The starting design was a nanobody (VHH) modelled against a mostly helical surface of a YdhG-like domain-containing protein from Microbacteriaceae. None of the binders described here was made or assayed; their structures and binding effects are all predictions.

Target sequence: MPKFDNFTDFYASLAPEQLEHITSLVEWVSTNYPELEPVIAWNQPMFKSGTKYILGFMPTKKHTNLLTVTDTAVTELMPQLTHYKHGTRSIQLPFDWSIDPELFAQVISLRMKEEGLS

Starting design: QVQLQESGGGLVQPGGSLRLSCAASGFIFVLFEMSWVRQAPGKGLEVVSDINQIGTSTYYADSVRGRFTISRDNAKNTLYLQMNSLKPEDTAVYYCAKLNFRRNGYEIGYRGPGTQVTVSS

Computed backbone of the complex, before any changes:
């Protein structure tokens, strides 16, 4: 996979369905959480607070993975994730997923608390 | 702070052309879909055109389709509108706009002060 260090080149690498979904997610988080700094890290969009990575997005062929960076958020939210496919540090967001602001609020809150930032 | 500054408006004859520019600062330009909206005298705002983050998808109002072309240059943080075959009904203040994707949906969030376009004999 080509190495990307900026959003323009990263977005240009995506298939149309991937681009449409991940740009909506990045735009939503950037708008509603302006305190988080969006960057390309590990070849994908990540959001930082200071030096700490809080969450990110990884495109796949069939969905976008919401990356929680550590196991804590998925572990704590497990009872509420019954309608999501997930790994230990990721939650699968289908391309037709309607944004659930509460999911983002809980993930970000838990990650900020884990990093000692809230 | 978000700043959007339009330029390139003016007085032109019907059939003429203008190119509008919008300099953006205070936010990471590439992350946002951008729009041109206009307000004719005594009318409400009309969305003229939209462009996605990298210019691969665009929208045009029926009244301008085939005559106007939206584009963006992410290296220069600049949005453009090429307006050809101008008509008197294109007379309006043209605004560069950044939509807000809030928890309750999209709304117009930020726009510049606008640039006047007058199409008149």
């Amino acid at each position: 996979m080509p190495k990307f260090d900026n959003f323009t080149d990263f977005y240009a690498s995506l298939a149309p369905e991937q681009l449409e979904h991940i740009t909506s997610l990045v735009e939503w988080v950037s708008t509603n959480y302006p305190e988080l700094e969006p960057v390309i890290a590990w070849n994908q969009p990540m959001f930082k607070s200071g030096t700490k990575y809080i969450l990110g997005f990884m495109p796949t062929k069939k969905h976008t993975n919401l990356l929680t960076v550590t196991d804590t958020a998925v572990t704590e939210l497990m009872p509420q994730l019954t309608h999501y496919k997930h790994g230990t540090r990721s939650i699968q967001l289908p391309f037709d997923w309607s944004i659930d602001p509460e999911l983002f609020a809980q993930v970000i809150s838990l990650r900020m608390k884990e990093e000692g930032l809230s | 702070q978000v700043q959007l500054q339009e330029s390139g408006g003016g007085l032109v004859q019907p059939g003429g052309s203008l190119r509008l520019s919008c300099a953006a600062s205070g936010f990471i330009f590439v992350l946002f879909e951008m729009s041109w909206v206009r307000q004719a005298p005594g009318k409400g705002l009309e969305v003229v055109s939209d462009i996605n983050q990298i210019g691969t998808s665009t929208y045009y109002a029926d009244s301008v389709r085939g005559r106007f072309t939206i584009s963006r240059d992410n290296a220069k943080n600049t949005l453009y509108l090429q307006m050809n075959s101008l008509k008197p009904e294109d007379t309006a203040v043209y605004y560069c706009a950044k939509l807000n994707f809030r928890r309750n949906g999209y709304e117009i969030g930020y726009r510049g002060p606008g640039t006047q376009v007058t199409v008149s004999s």

Numbering is sequential along each chain and follows no antibody scheme. In the binder's CDR1, I28, V30 and L31 covered a hydrophobic patch around target F7, V26 and P38, while F32 lay against target E27. In CDR2, Q53 hydrogen-bonded to that glutamate, and I54 rested on target Y11 and L19. CDR3 residues F101, R102 and R103 met the surface around target W28 and T31.

The first variant, L to H at position 31 with N to M at position 52, ranked far worse than the start. Binder L31 had packed against target F7, V26 and P38, whereas N52 had only grazed target L19. The variant had no reliable pose. A polar imidazole plausibly suited the hydrophobic patch poorly, although the two edits could not be separated.

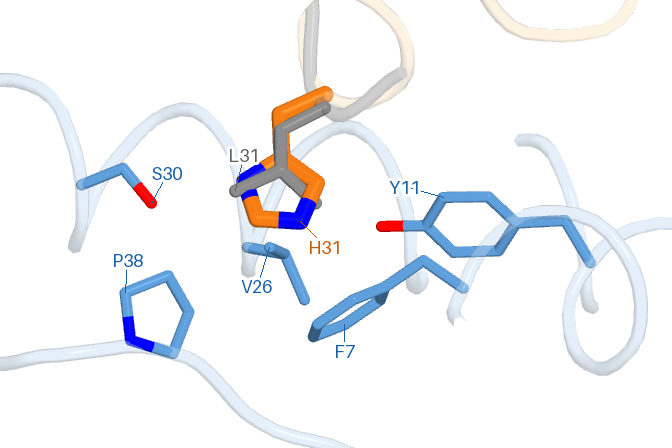
L to H at binder position 31, with the old side chain gray, the new one orange, and target F7, Y11, V26, S30 and P38 blue. These views use one predicted model apiece and draw its polar contacts as dashes; some don't hold up in repeat predictions, and the text doesn't count them.

Changing L to V at position 31 and F to N at position 32 was predicted to boost binding. Both smaller residues kept their predecessors' partners: target F7, V26 and P38 for the valine, and target E27 for the asparagine. In CDR3, K98 gained a salt bridge to target E27 and a hydrogen bond to target T31, while binder V30 and F101 lost some contacts. Less bulk in CDR1 may have let the lysine approach, but neither edit could be credited alone. This variant became the current lead.

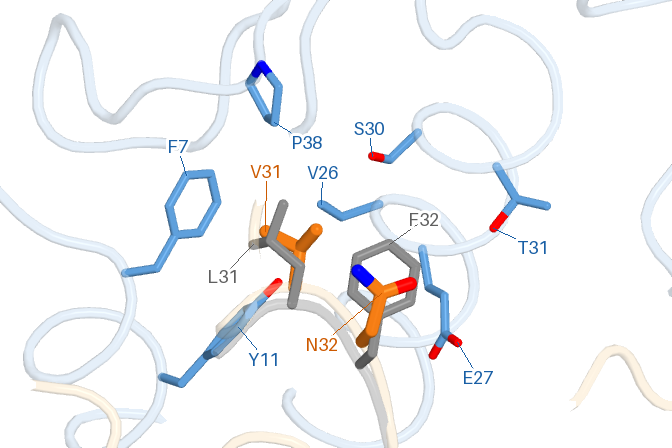
L to V at position 31 and F to N at position 32, near target F7, V26, E27 and P38.

With V to F at position 31 and I to L at position 108, predicted binding was much weaker. Binder I108, in CDR3, had made no lasting contact, so the likelier cause was an aromatic ring too large for the valine's place among target F7, V26 and P38. No dependable pose was available to confirm this.

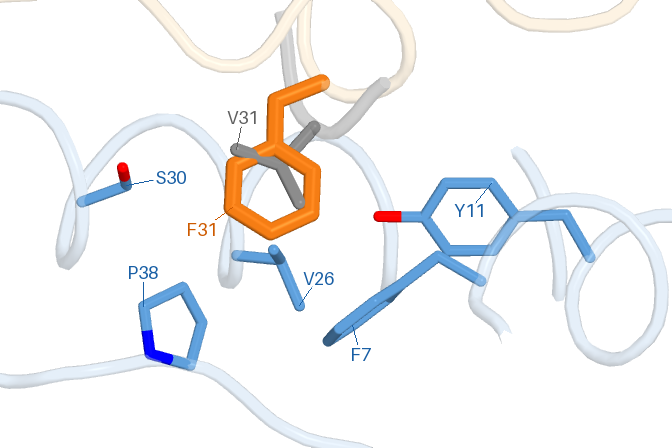
V to F at position 31, near target F7, V26 and P38.

V to L at position 31 with E to R at position 33 left predicted binding about the same, and the current lead was retained. The leucine added target Y11 to the valine's contacts. The arginine, also in CDR1, kept a backbone hydrogen bond to target E27 and removed a negative charge beside it. However, binder K98 lost its salt bridge and hydrogen bond, so gains and losses may have cancelled.

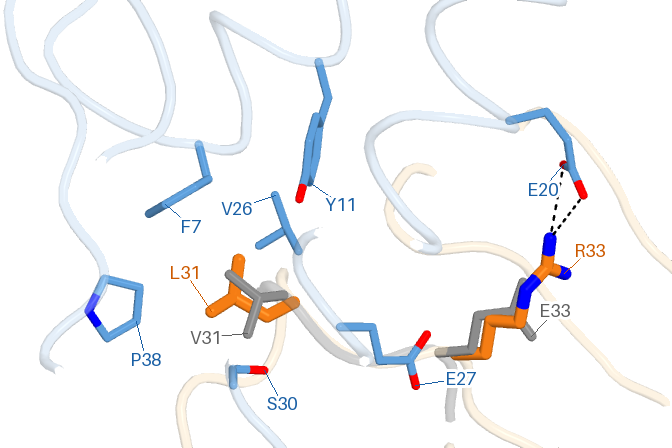
V to L at position 31 and E to R at position 33, near target F7, Y11, V26 and E27.

A variant carrying Q to Y at position 53 was far less likely to bind, by the model. The glutamine had lain against target Y11 and T23 while hydrogen-bonding to target E27; with tyrosine, the binder could not be placed with confidence. A rigid ring probably could not reproduce the fit of the slender, flexible amide side chain.

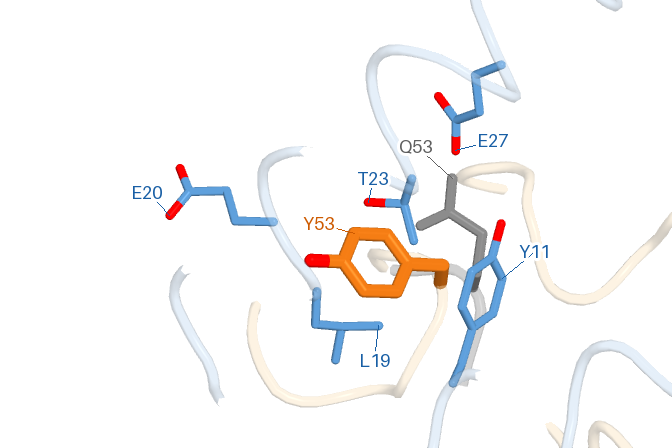
Q to Y at position 53, near target Y11, T23 and E27.

Pairing E to R at position 33 with T to Y at position 56 was predicted to diminish binding. The arginine formed a salt bridge with target E27, but binder K98 lost its own, and binder N32 no longer packed there. In CDR2, the threonine had brushed target L19, whereas the tyrosine found no steady partner. One ion pair had apparently just replaced another.

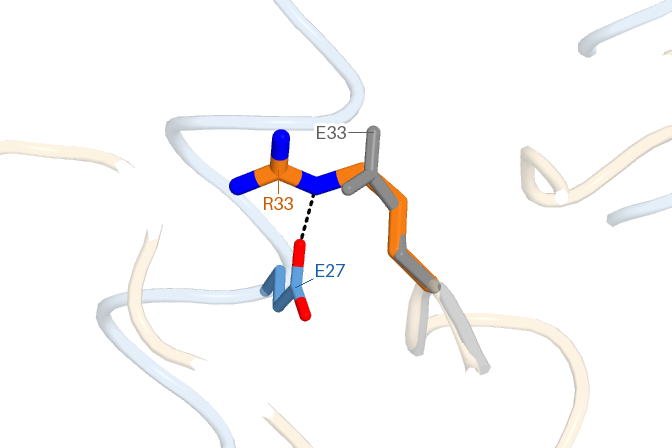
E to R at position 33, beside target E27.

The combination of V to I at position 31 and N to W at position 100 ranked far worse. The isoleucine touched the same residues as the valine. In CDR3, the tryptophan settled against target T31, which the asparagine had scarcely reached, and binder K98 lost its hydrogen bond and packing there. The indole may have displaced the lysine, although the larger residue at position 31 could also have contributed.

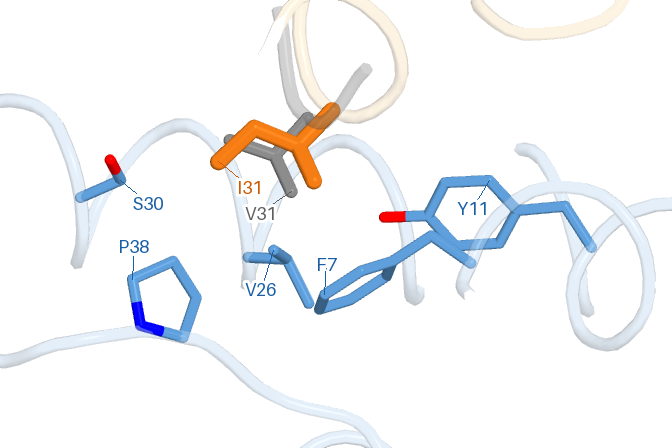
V to I at position 31, near target F7, V26 and P38.

After the edit V to Y at position 30, predicted binding was much weaker. Both side chains packed against target F7, and binder I54 even gained a contact with target T8. The contacts did not explain the drop.

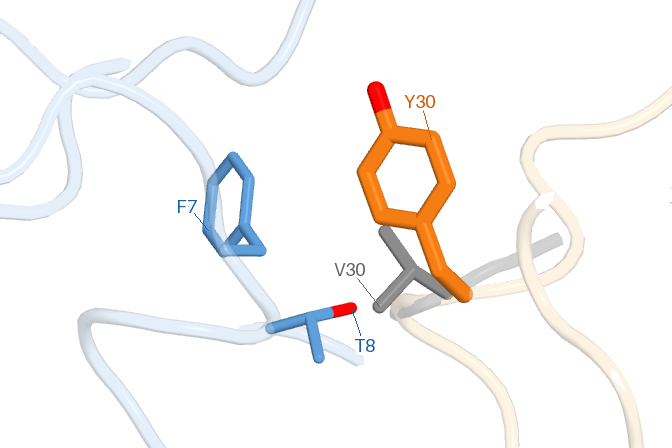
V to Y at position 30, near target F7 and T8.

On its own, E to R at position 33 was predicted to boost binding, and the variant became the current lead. The backbone hydrogen bond to target E27 persisted and no salt bridge appeared, so the benefit probably came from ending the repulsion between two glutamates. By comparison, leucine at position 31 and tyrosine at position 56 each appeared to have masked this benefit in the earlier pairings.

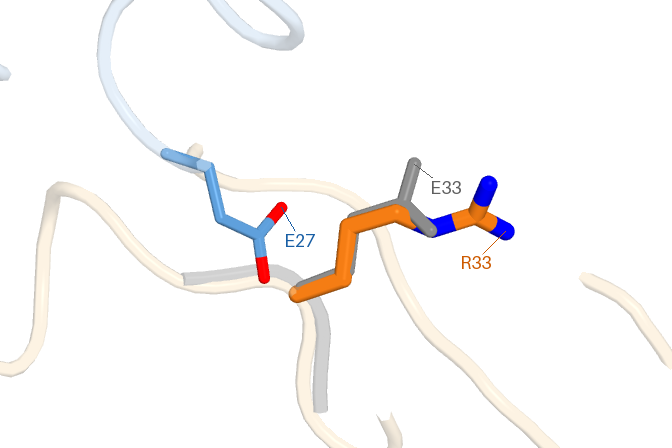
E to R at position 33, beside target E27.

V to I at position 31 together with N to T at position 32 ranked worse than the current lead. The isoleucine again met target F7, V26 and P38. The threonine kept the asparagine's faint contact with target E27 but not that with target T31. These small differences gave no clear explanation, though the result was consistent with limited room at position 31.

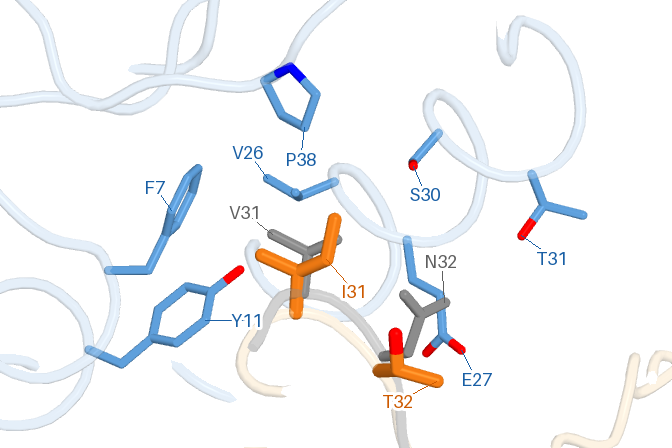
V to I at position 31 and N to T at position 32, near target F7, V26, E27 and T31.

With Q to H at position 53 and N to V at position 100, the nanobody was far less likely to bind, by the model, and had no well-defined pose. Binder N100 had been marginal at target T31, so suspicion fell on position 53. Histidine can donate a hydrogen bond, but it may have lacked the glutamine's reach and geometry toward target E27.

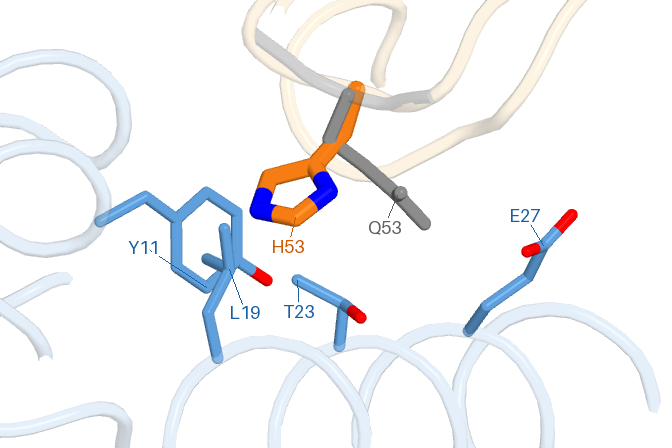
Q to H at position 53, laid onto the earlier design's pose near target Y11, T23 and E27.

Changing V to M at position 30 and V to Y at position 31 was predicted to diminish binding sharply. Both valines had rested on target F7, and the second also on target V26 and P38. No convincing pose remained, which suggested that this patch could not accommodate the added bulk.

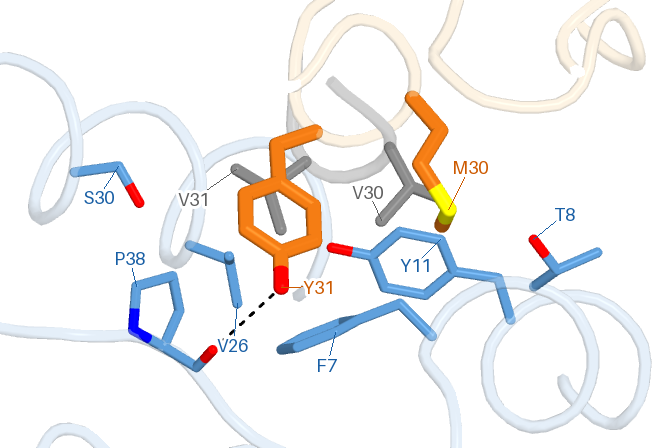
V to M at position 30 and V to Y at position 31, near target F7, T8, V26 and P38.

I to L at position 28 with V to L at position 30 ranked far worse. The leucines retained the contacts with target P38 and F7, respectively, and binder R33 gained a salt bridge to target E27, so the contacts left the result unexplained. Both edits removed beta-branching, which might have helped to shape CDR1.

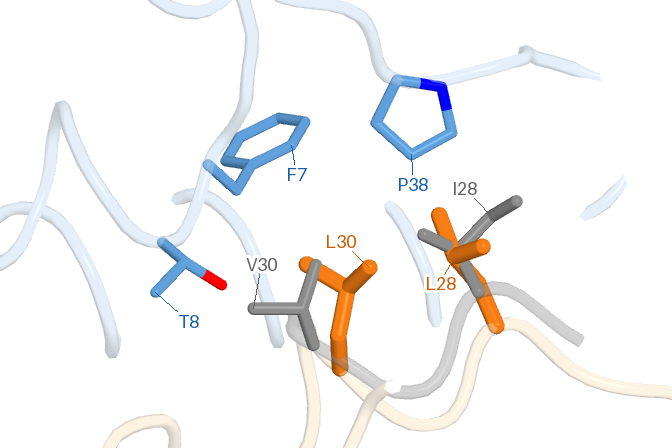
I to L at position 28 and V to L at position 30, near target F7, T8 and P38.

For N to Y at position 32 with Q to M at position 53, predicted binding was weaker. The tyrosine reached target S30, and binder F101 gained backbone hydrogen bonds to target T31 and N32. The methionine preserved the packing against target Y11 and T23, but touched target E27 without hydrogen-bonding to it. Binder K98 also lost its bond to target T31. These polar losses may have outweighed the gains.

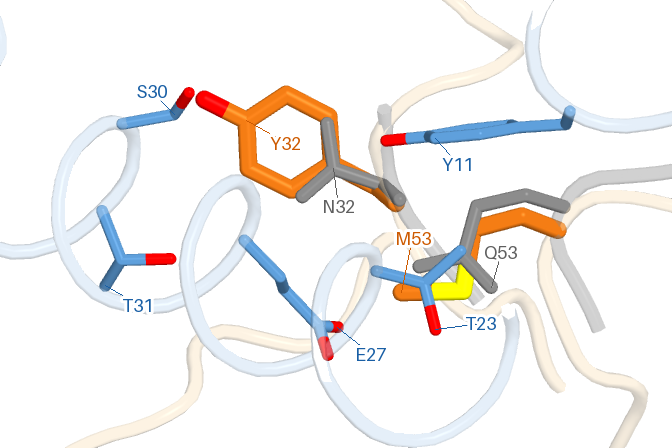
N to Y at position 32 and Q to M at position 53, near target Y11, T23, E27 and S30.

With I to T at position 28 and S to R at position 57, predicted binding was stronger, and both edits passed into the current lead. The threonine, beta-branched like isoleucine, stayed against target P38. In CDR2, where the serine had had no steady partner, the arginine lightly touched target E20, and binder R33 gained a salt bridge to target E27. Better charge complementarity was a plausible cause, but neither edit was tried alone.

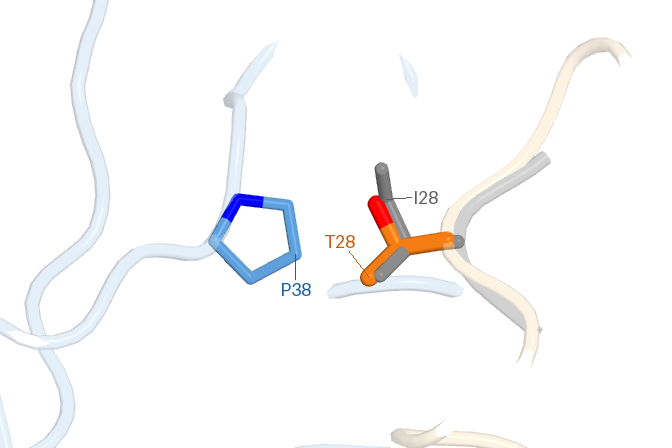
I to T at position 28, beside target P38.

R to N at position 33 with I to Y at position 54 ranked far worse and gave no reliable pose. Asparagine could not supply the arginine's salt bridge to target E27, and tyrosine may have been too large for the isoleucine's seat among target T8, Y11, A12 and L19. Either edit could have been responsible.

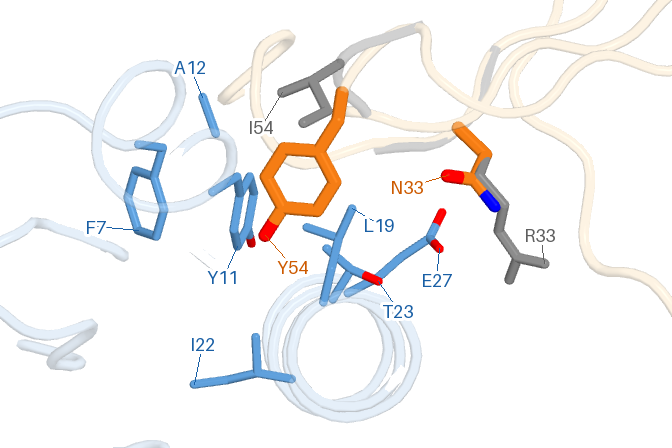
R to N at position 33 and I to Y at position 54, laid onto the earlier design's pose near target Y11, A12, L19 and E27.

The best design overall carried T28, V31, N32, R33 and R57 in place of the starting residues. It ranked far better than the start, and its interface was modelled with confidence.

Final design: QVQLQESGGGLVQPGGSLRLSCAASGFTFVVNRMSWVRQAPGKGLEVVSDINQIGTRTYYADSVRGRFTISRDNAKNTLYLQMNSLKPEDTAVYYCAKLNFRRNGYEIGYRGPGTQVTVSS

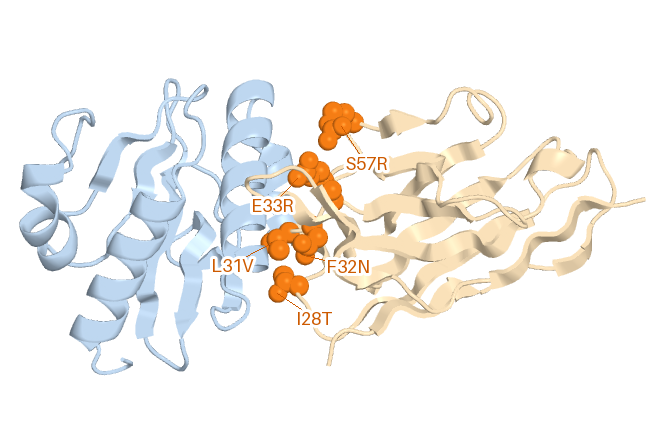
The final complex, with the target pale blue, the binder pale orange and the side chains that differ from the start as orange spheres.

Against this target, the predictions favored compact, beta-branched side chains over the patch formed by target F7, V26 and P38: threonine at binder position 28 and valines at 30 and 31. Binder I54 supplied aliphatic packing around target Y11 and L19. Target E27 was best served by a hydrogen-bonding glutamine at position 53 and arginine at 33, and a positive charge at 57, near target E20, may have helped. Hydrogen bonds from binder K98 to target T31 and from framework N74 to target T8 completed the interface. The predictions argued against glutamate at 33, tyrosine at 30, 53 or 56 and, on the evidence of paired edits, rings at 31. Added contacts gave no net predicted gain when the hydrogen bond of binder Q53 or K98 was lost.